# A helical minibinder on a YopX domain: the interface, change by change

The target is a YopX protein domain-containing protein, and the chain used here may be only one domain of it. All structures and binding outcomes below are computed; none has been measured in the laboratory.

Target sequence: MLKLYRFYWDAGRGGSVEGLFVEDSEVVEKYIGSDVYFGEILGKHSEVEGTLDREDLEIVTDDQEKIQWLISLMGYSLSGYNPMSYIRNNDEDDEYEEEE

The site combines three kinds of surface. A target helix offers K66, W69, L70, L73 and M74. Strands add E18, L20, V60 and T61, with G14, G15 and S16 nearby. Loops supply L42 and G43 on one side and L78, S79, G80 and Y81 on another. It is largely greasy, with a few charges and exposed backbone around it.

The binder is a helical minibinder of 94 residues.

Starting design: QLSKDELYQKFFKAMFKVFELFAKDENAIKIAEKLYDKFEKAFKKTEDEEDLELLLLIYRSTIRYLAQLKKHDLSFSSPEVEKILSRFFSNENQ

This is the structural model for those sequences.
Amino acid sequence: MLKLYRFYWDAGRGGSVEGLFVEDSEVVEKYIGSDVYFGEILGKHSEVEGTLDREDLEIVTDDQEKIQWLISLMGYSLSGYNPMSYIRNNDEDDEYEEEE
Amino acid sequence: QLSKDELYQKFFKAMFKVFELFAKDENAIKIAEKLYDKFEKAFKKTEDEEDLELLLLIYRSTIRYLAQLKKHDLSFSSPEVEKILSRFFSNENQ
């Protein structure tokens, strides 16, 4: 079931990482406990990574009609960082990492 | 619960905050203007106050993301910003 999630990390290196994204709740549950690697999104001397905890996510709404409306209106450009896109895996995909 | 007029005031104030934060950054202002135009059109068509609150939440979160990119000297031409712009401007009926 699609849900609108808010993601928040206090990265501690002069900032926070947050985002709003739509994702299937079963996919989100599958990746709780996974390692997430954002890279240097808070500056060149700061790599942001950690374990995705359930407390890092808040369900904003699960109203399917509102979610579909927002998607149709905005496309997938909701906001900020979606941790589902930064899940680290054992198959290194260096072509997807940002060098900066 | 906030009324539509109160929500519109918050939306409008968020837009002015972008101009203050991104002074002299023409790319950031252009992105923020395009986002404002899209959200304002959606806001005008919407009467449900819960839907308006969702629009405002997303708009504010996007502004904070752009502010974070500027704060950390990240280029607005990054792949993430290009994806956001592509999604906003892929449809001529914005």

Its helix 3 runs through the middle of the site. There the binder's L54, L55, L57 and I58 meet the target's K66, W69, L20, V60, L70 and L78, while Y65 covers G80 and Y81. Helix 2 lies against L73 and M74, and helix 4 adds contacts at the edge. Each variant below is compared with the parent, meaning the best design so far.

## D51S and S61V

Both changes are in binder helix 3. Predicted binding is stronger, and this variant becomes the parent. In the old design D51 forms a salt bridge with the target's K66 and packs against W69; S51 keeps W69 and hydrogen-bonds to K66 instead. S61 touches L20 and hydrogen-bonds to S79, whereas V61 packs against E18, L20 and S79. Valine's greasy side chain probably suits L20 better, but the two changes come together and cannot be credited separately.

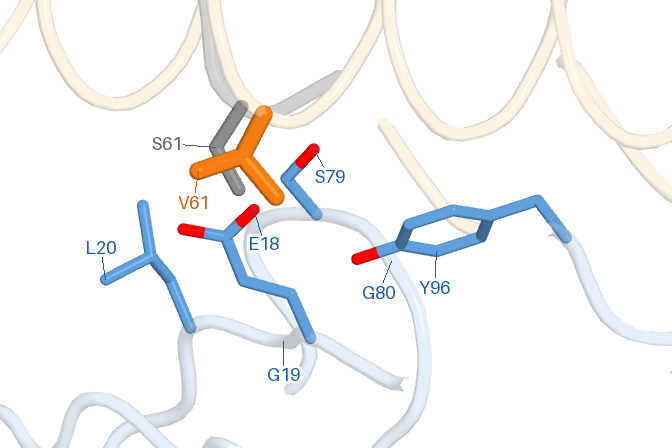
S61V in close-up, with the old side chain gray, the new one orange and target residues, including E18, L20 and S79, blue. Here and below, any dashes link polar atoms that lie close in one sampled model; some don't hold up in repeat predictions, and the text doesn't count them.

## L55E and N91L

L55 is in binder helix 3 and N91 in the loop after helix 4. Predicted binding is far weaker with both changed, so the parent stays. L55 rests on the target's W69, and N91 makes only slight contact with S72. The variant has no reliable modelled placement, so its new contacts cannot be read. A likely reason is that glutamate puts a charge where W69 had a greasy partner, though the part played by N91L is unknown.

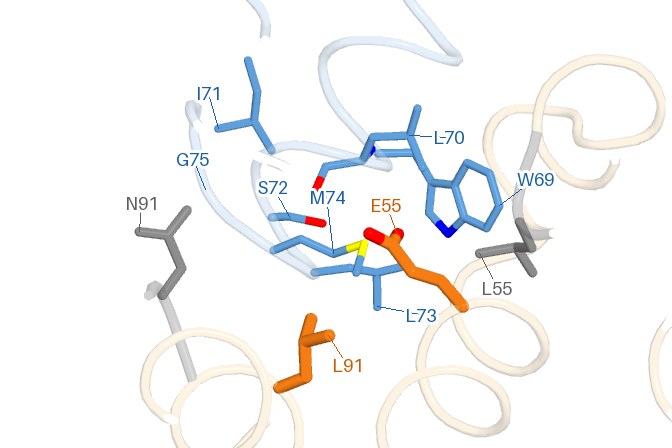
L55E and N91L, with the variant laid onto the earlier design's pose, near target residues W69, S72 and L73.

## F88Y

This change adds a hydroxyl to an aromatic ring in binder helix 4. Predicted binding is about the same, and the parent is kept. F88 packs against the target's S79; Y88 leans on M74 and L78 instead. The ring survives the swap, which may be why so little changes.

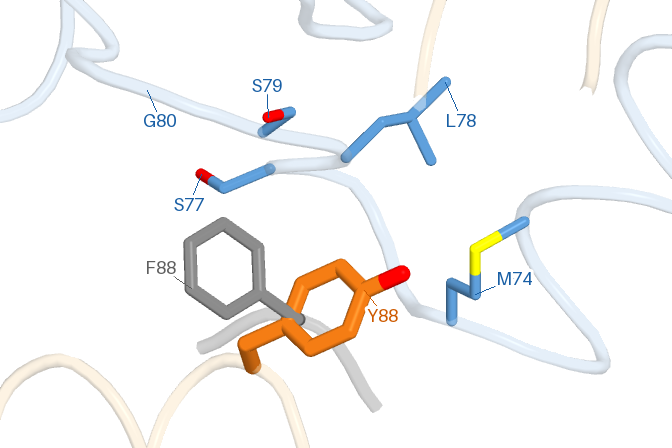
F88Y in close-up, with target residues M74, L78 and S79 among those drawn.

## K38F

Here a lysine in binder helix 2 becomes phenylalanine. The change is computed to be favorable, and the variant is the new parent. K38 has no lasting contact with the target in the parent, while F38 packs against L73 and M74. As this is a single change, the gain belongs to it. The inference is simple: a large greasy ring suits two greasy neighbors better than a flexible charged chain does.

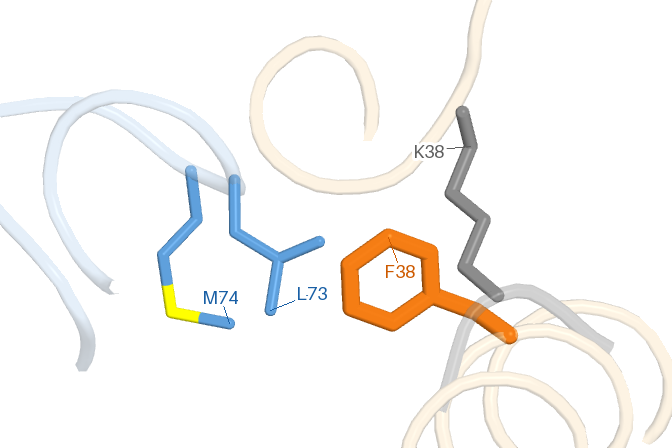
K38F in close-up beside target residues L73 and M74.

## E49P, L74I and I84K

These changes fall at the start of binder helix 3, in the loop after it, and in helix 4. Together they are computed to be favorable, and all three carry forward. None of the old side chains holds a steady contact. P49 still has none, I74 only grazes the target's I41 and G43, and K84 packs against Y81. Meanwhile the binder's H72 lets go of G43. The contact with Y81 may help, but the contacts explain the gain only in part, and no single change can claim it.

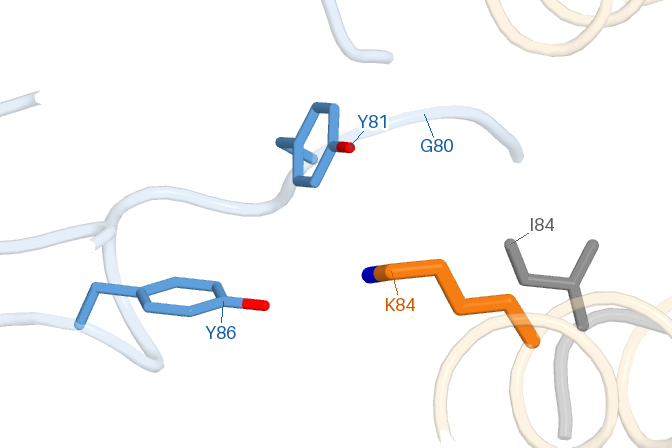
I84K in close-up, with target residues G80, Y81 and Y86.

## H72S and S78D

H72 is near the end of binder helix 3, and S78 is in the following loop. With both changed, predicted binding is about the same, so the parent remains. H72 hydrogen-bonds to the backbone of the target's G14 and L42 and packs against both residues. S72 keeps only the L42 interactions, and position 78 touches nothing before or after. Elsewhere, Q68 gains a bond to the backbone of G14 and K84 one to Y86, which may make up for what the smaller serine loses.

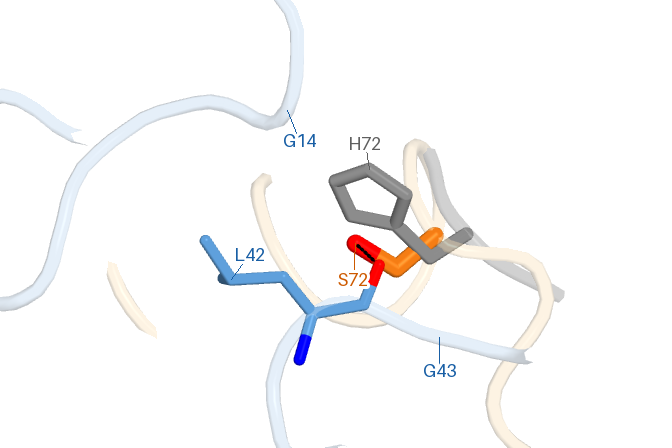
H72S in close-up, with target residues G14, L42 and G43.

## I58L and K84M

One change is in the middle of binder helix 3, the other in helix 4. The pair is computed to be unfavorable, and the parent stands. I58 packs against the target's L20, L70, M74 and L78; L58 keeps all but L70. K84 sits on Y81, while M84 moves to S79. Leucine is as greasy as isoleucine but differently shaped, so fit may matter here. The paired change at 84 leaves that unproven.

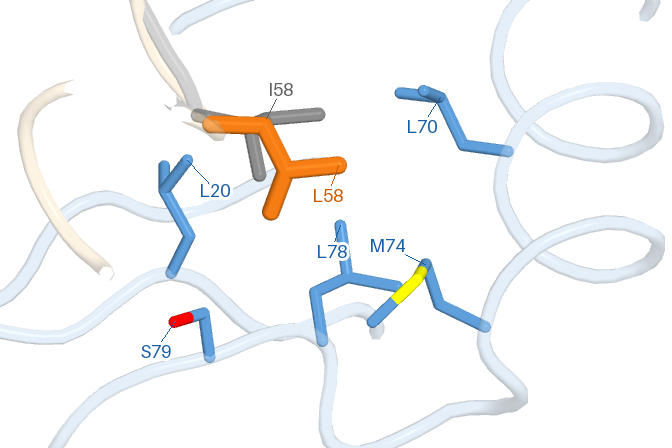
I58L in close-up, with target residues L20, L70, M74 and L78 among those drawn.

## A42L

This change enlarges a small side chain in binder helix 2. Predicted binding is essentially unchanged, and the parent stays in place. A42 only brushes the target's L73, and L42 packs against it properly. At the same time, the binder's F38 loses its own contact with L73. One greasy contact seems to have replaced another, which would explain the lack of gain.

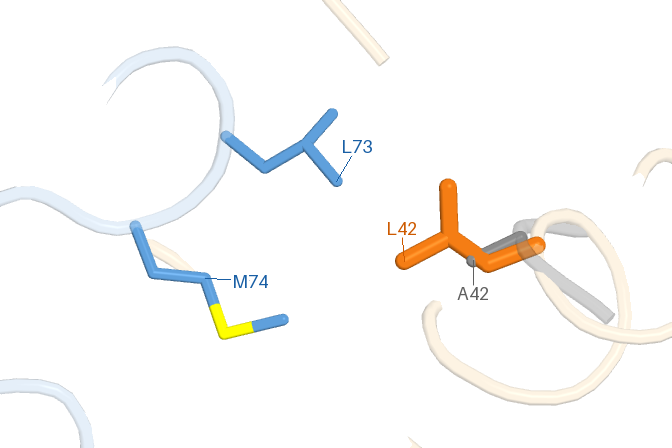
A42L in close-up beside target residues L73 and M74.

## L54S

A leucine in binder helix 3 becomes a small polar serine. Predicted binding is far weaker, and the parent is retained. L54 packs against the target's T61 and K66. With serine there, the model no longer settles on a dependable pose, so no new contacts can be described. Because nothing else changes, the loss is tied to this position, probably through the missing greasy bulk.

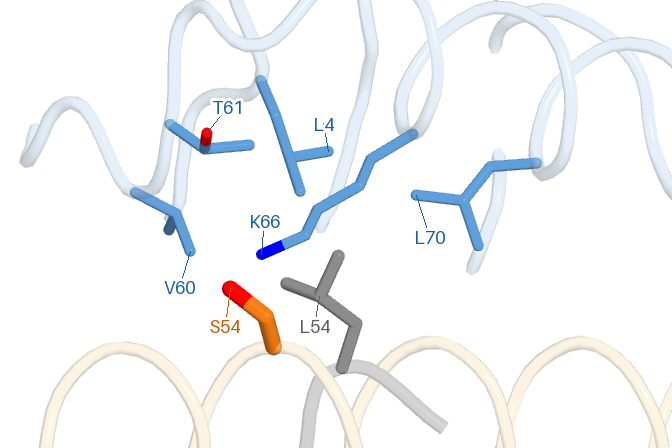
L54S in close-up, with target residues T61, K66 and L70 among those drawn.

## L54E and Q94N

L54 is again the helix 3 position, and Q94 is the binder's last residue. Predicted binding is far weaker for the pair, and the parent holds. L54 contacts T61 and K66; Q94 packs against S72 and shares a backbone-to-backbone hydrogen bond with it. This variant also lacks a trustworthy pose. Glutamate could in principle attract the target's K66, yet any such attraction does not rescue the design, perhaps because the greasy contact is gone.

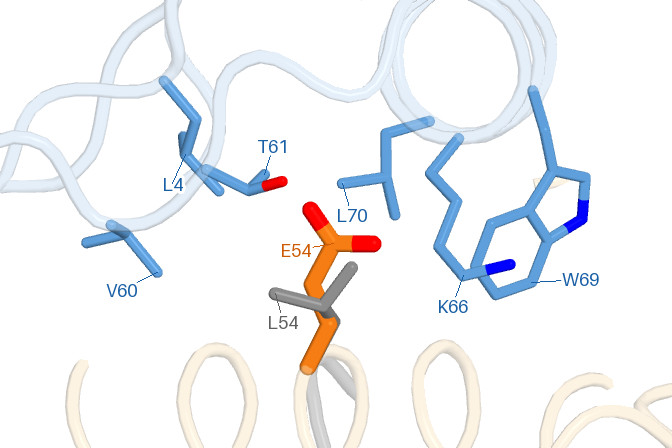
L54E, with the variant laid onto the earlier design's pose, near target residues T61, K66 and W69.

## F38K, S51D and V61S

These changes restore the starting residues at three positions, one in binder helix 2 and two in helix 3. Predicted binding is far weaker, and the parent is unchanged. K38 trades packing on L73 and M74 for a hydrogen bond to the backbone of L73. D51 regains its salt bridge with K66, and S61 keeps L20 but loses the contact with E18. The likeliest cause is the loss of greasy surface at 38 and 61, although the three effects cannot be separated.

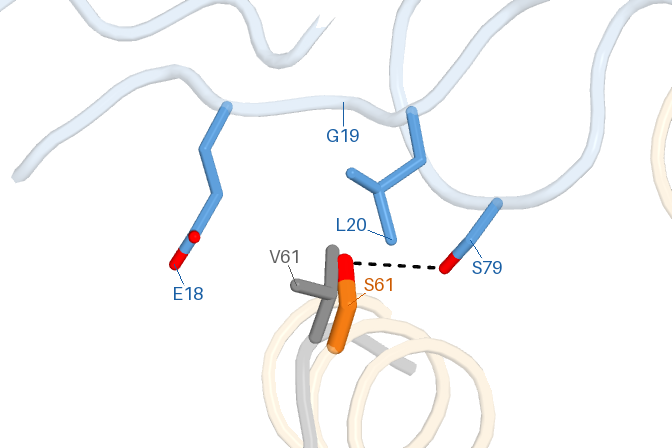
V61S in close-up, with target residues E18, L20 and S79 among those drawn.

## Q94N

This variant shortens the binder's final side chain by one carbon. Predicted binding is about the same, and the parent is kept. Q94 packs against S72 and pairs with it backbone to backbone, whereas N94 has no steady contact. Elsewhere, T46 gains packing on W69 and K84 a hydrogen bond to Y86, while F39 loses M74. The end of the chain seems to matter little, so L54E is the likelier culprit in the earlier pair.

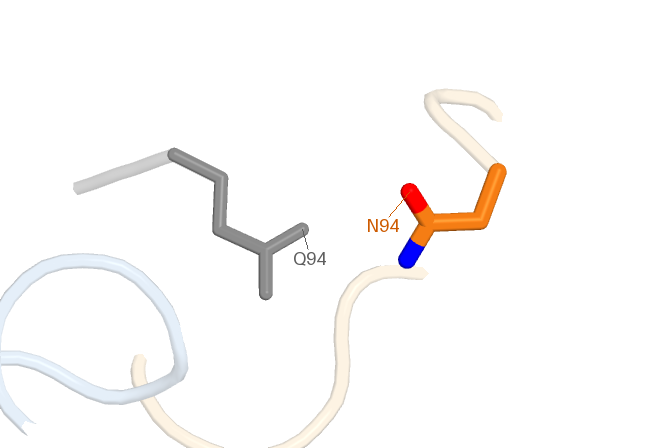
Q94N in close-up, with the old binder laid onto the new pose and no target residue close enough to be drawn.

## I58F and Q68I

Both positions are in binder helix 3. The combination is computed to be unfavorable, and the parent remains. F58 keeps every target contact of I58 and adds L4 and S79. Q68 packs against G15 and hydrogen-bonds to S16 and its backbone; I68 merely grazes G15, S16 and L42. Losing those polar bonds is a plausible reason, but the bulkier ring at 58 may also contribute.

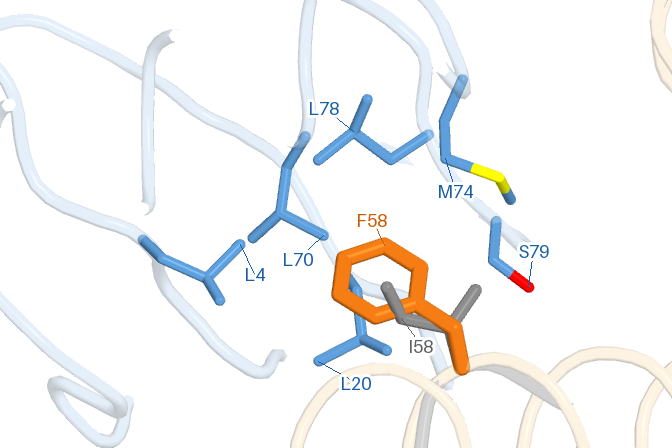
I58F in close-up, with target residues L4, L20, L70 and M74 among those drawn.

## E50N and L55Q

These are neighboring parts of binder helix 3. Predicted binding is far weaker with both changed, and the parent stays. E50 packs against K66 but lies near the like-charged D63 of the target, while L55 packs against W69. No dependable pose emerges for the variant. Glutamine is uncharged, so charge alone cannot account for the trouble at 55; the loss of a greasy partner for W69 fits both variants there. E50N may still contribute.

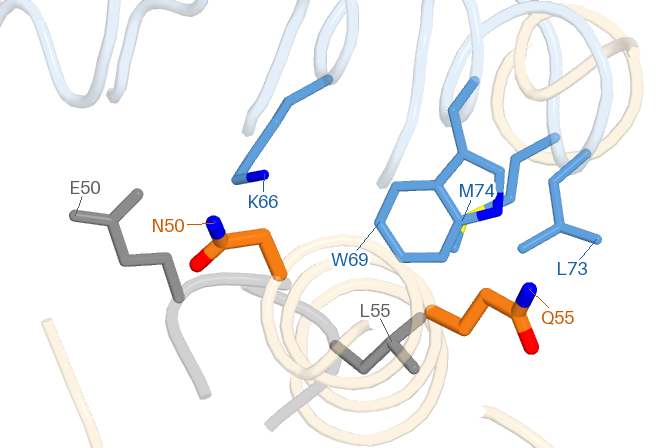
L55Q and E50N, with the variant laid onto the earlier design's pose, near target residues K66, W69 and L73.

## F12E, F19Y and H72S

Two changes are in binder helix 1 and the third is near the end of helix 3. Predicted binding is about the same, so the parent is not replaced. Positions 12 and 19 have no steady target contact in either design. S72 again keeps its hydrogen bond to the backbone of L42 and loses G14. Serine seems adequate at 72, though here too it arrives with other changes.

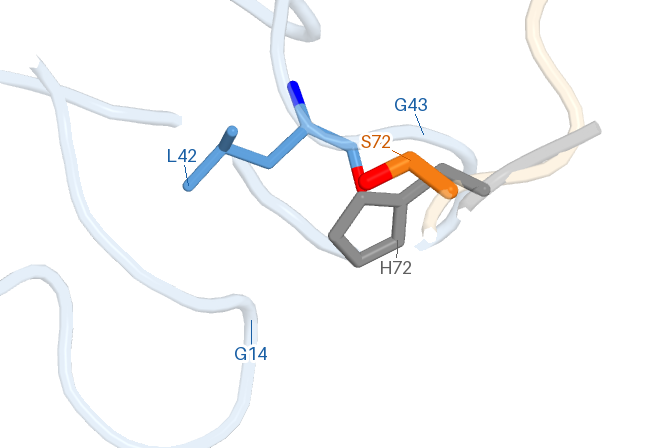
H72S in close-up, with target residues G14, L42 and G43.

## Y65S

This change removes an aromatic ring from binder helix 3. Predicted binding is far weaker, and the parent stands. Y65 packs against the target's G80 and Y81; S65 just grazes E18 and G80. E50 gains a salt bridge with K66, and H72 gains packing on G43, but these do not compensate. As a lone change, it points to the ring itself, whose broad surface serine cannot replace.

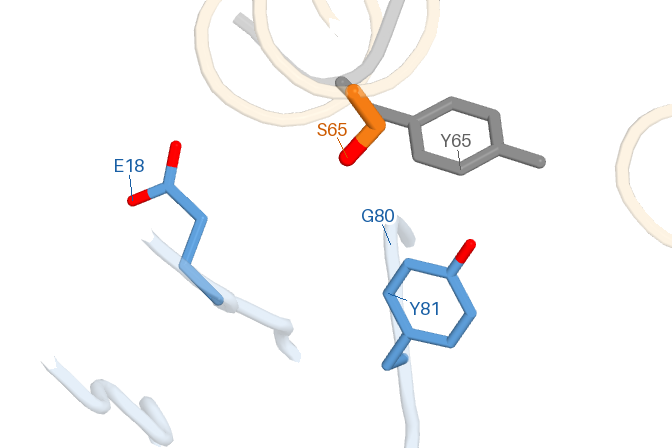
Y65S in close-up, with target residues E18, G80 and Y81.

## The final design

The best design overall is the parent that emerged from E49P, L74I and I84K. It also carries D51S, S61V and K38F, and its predicted binding is far stronger than that of the starting design.

Final design: QLSKDELYQKFFKAMFKVFELFAKDENAIKIAEKLYDFFEKAFKKTEDPESLELLLLIYRVTIRYLAQLKKHDISFSSPEVEKKLSRFFSNENQ

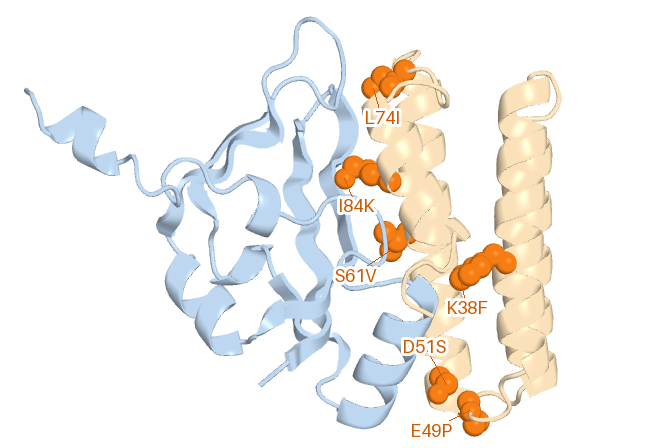
The whole final complex, with the target pale blue, the binder pale orange and the side chains that differ from the start shown as orange spheres.

## What this target wants from a binder

The predictions favor a greasy helix 3 across the middle of the site. Position 54 needs a greasy side chain against T61 and K66, since serine alone is very costly. Position 55 appears to need one against W69; glutamate and glutamine both do badly, though each comes with another change. At 58, isoleucine is the best residue tried, with leucine and phenylalanine weaker in paired variants.

An aromatic ring at 65 is strongly favored over serine for covering G80 and Y81. Phenylalanine at 38 is favored over lysine beside L73 and M74. Valine at 61 and serine at 51 look useful, but they were only ever changed together.

Polar groups have a place at the rim, where Q68 reaches S16, although its value was not isolated. Positions 72 and 94 appear tolerant, as does 88 when its ring is kept. Above all, the predictions advise against putting polar or charged side chains at 54 and 55, even with K66 close by: a possible new attraction does not make up for lost greasy contact.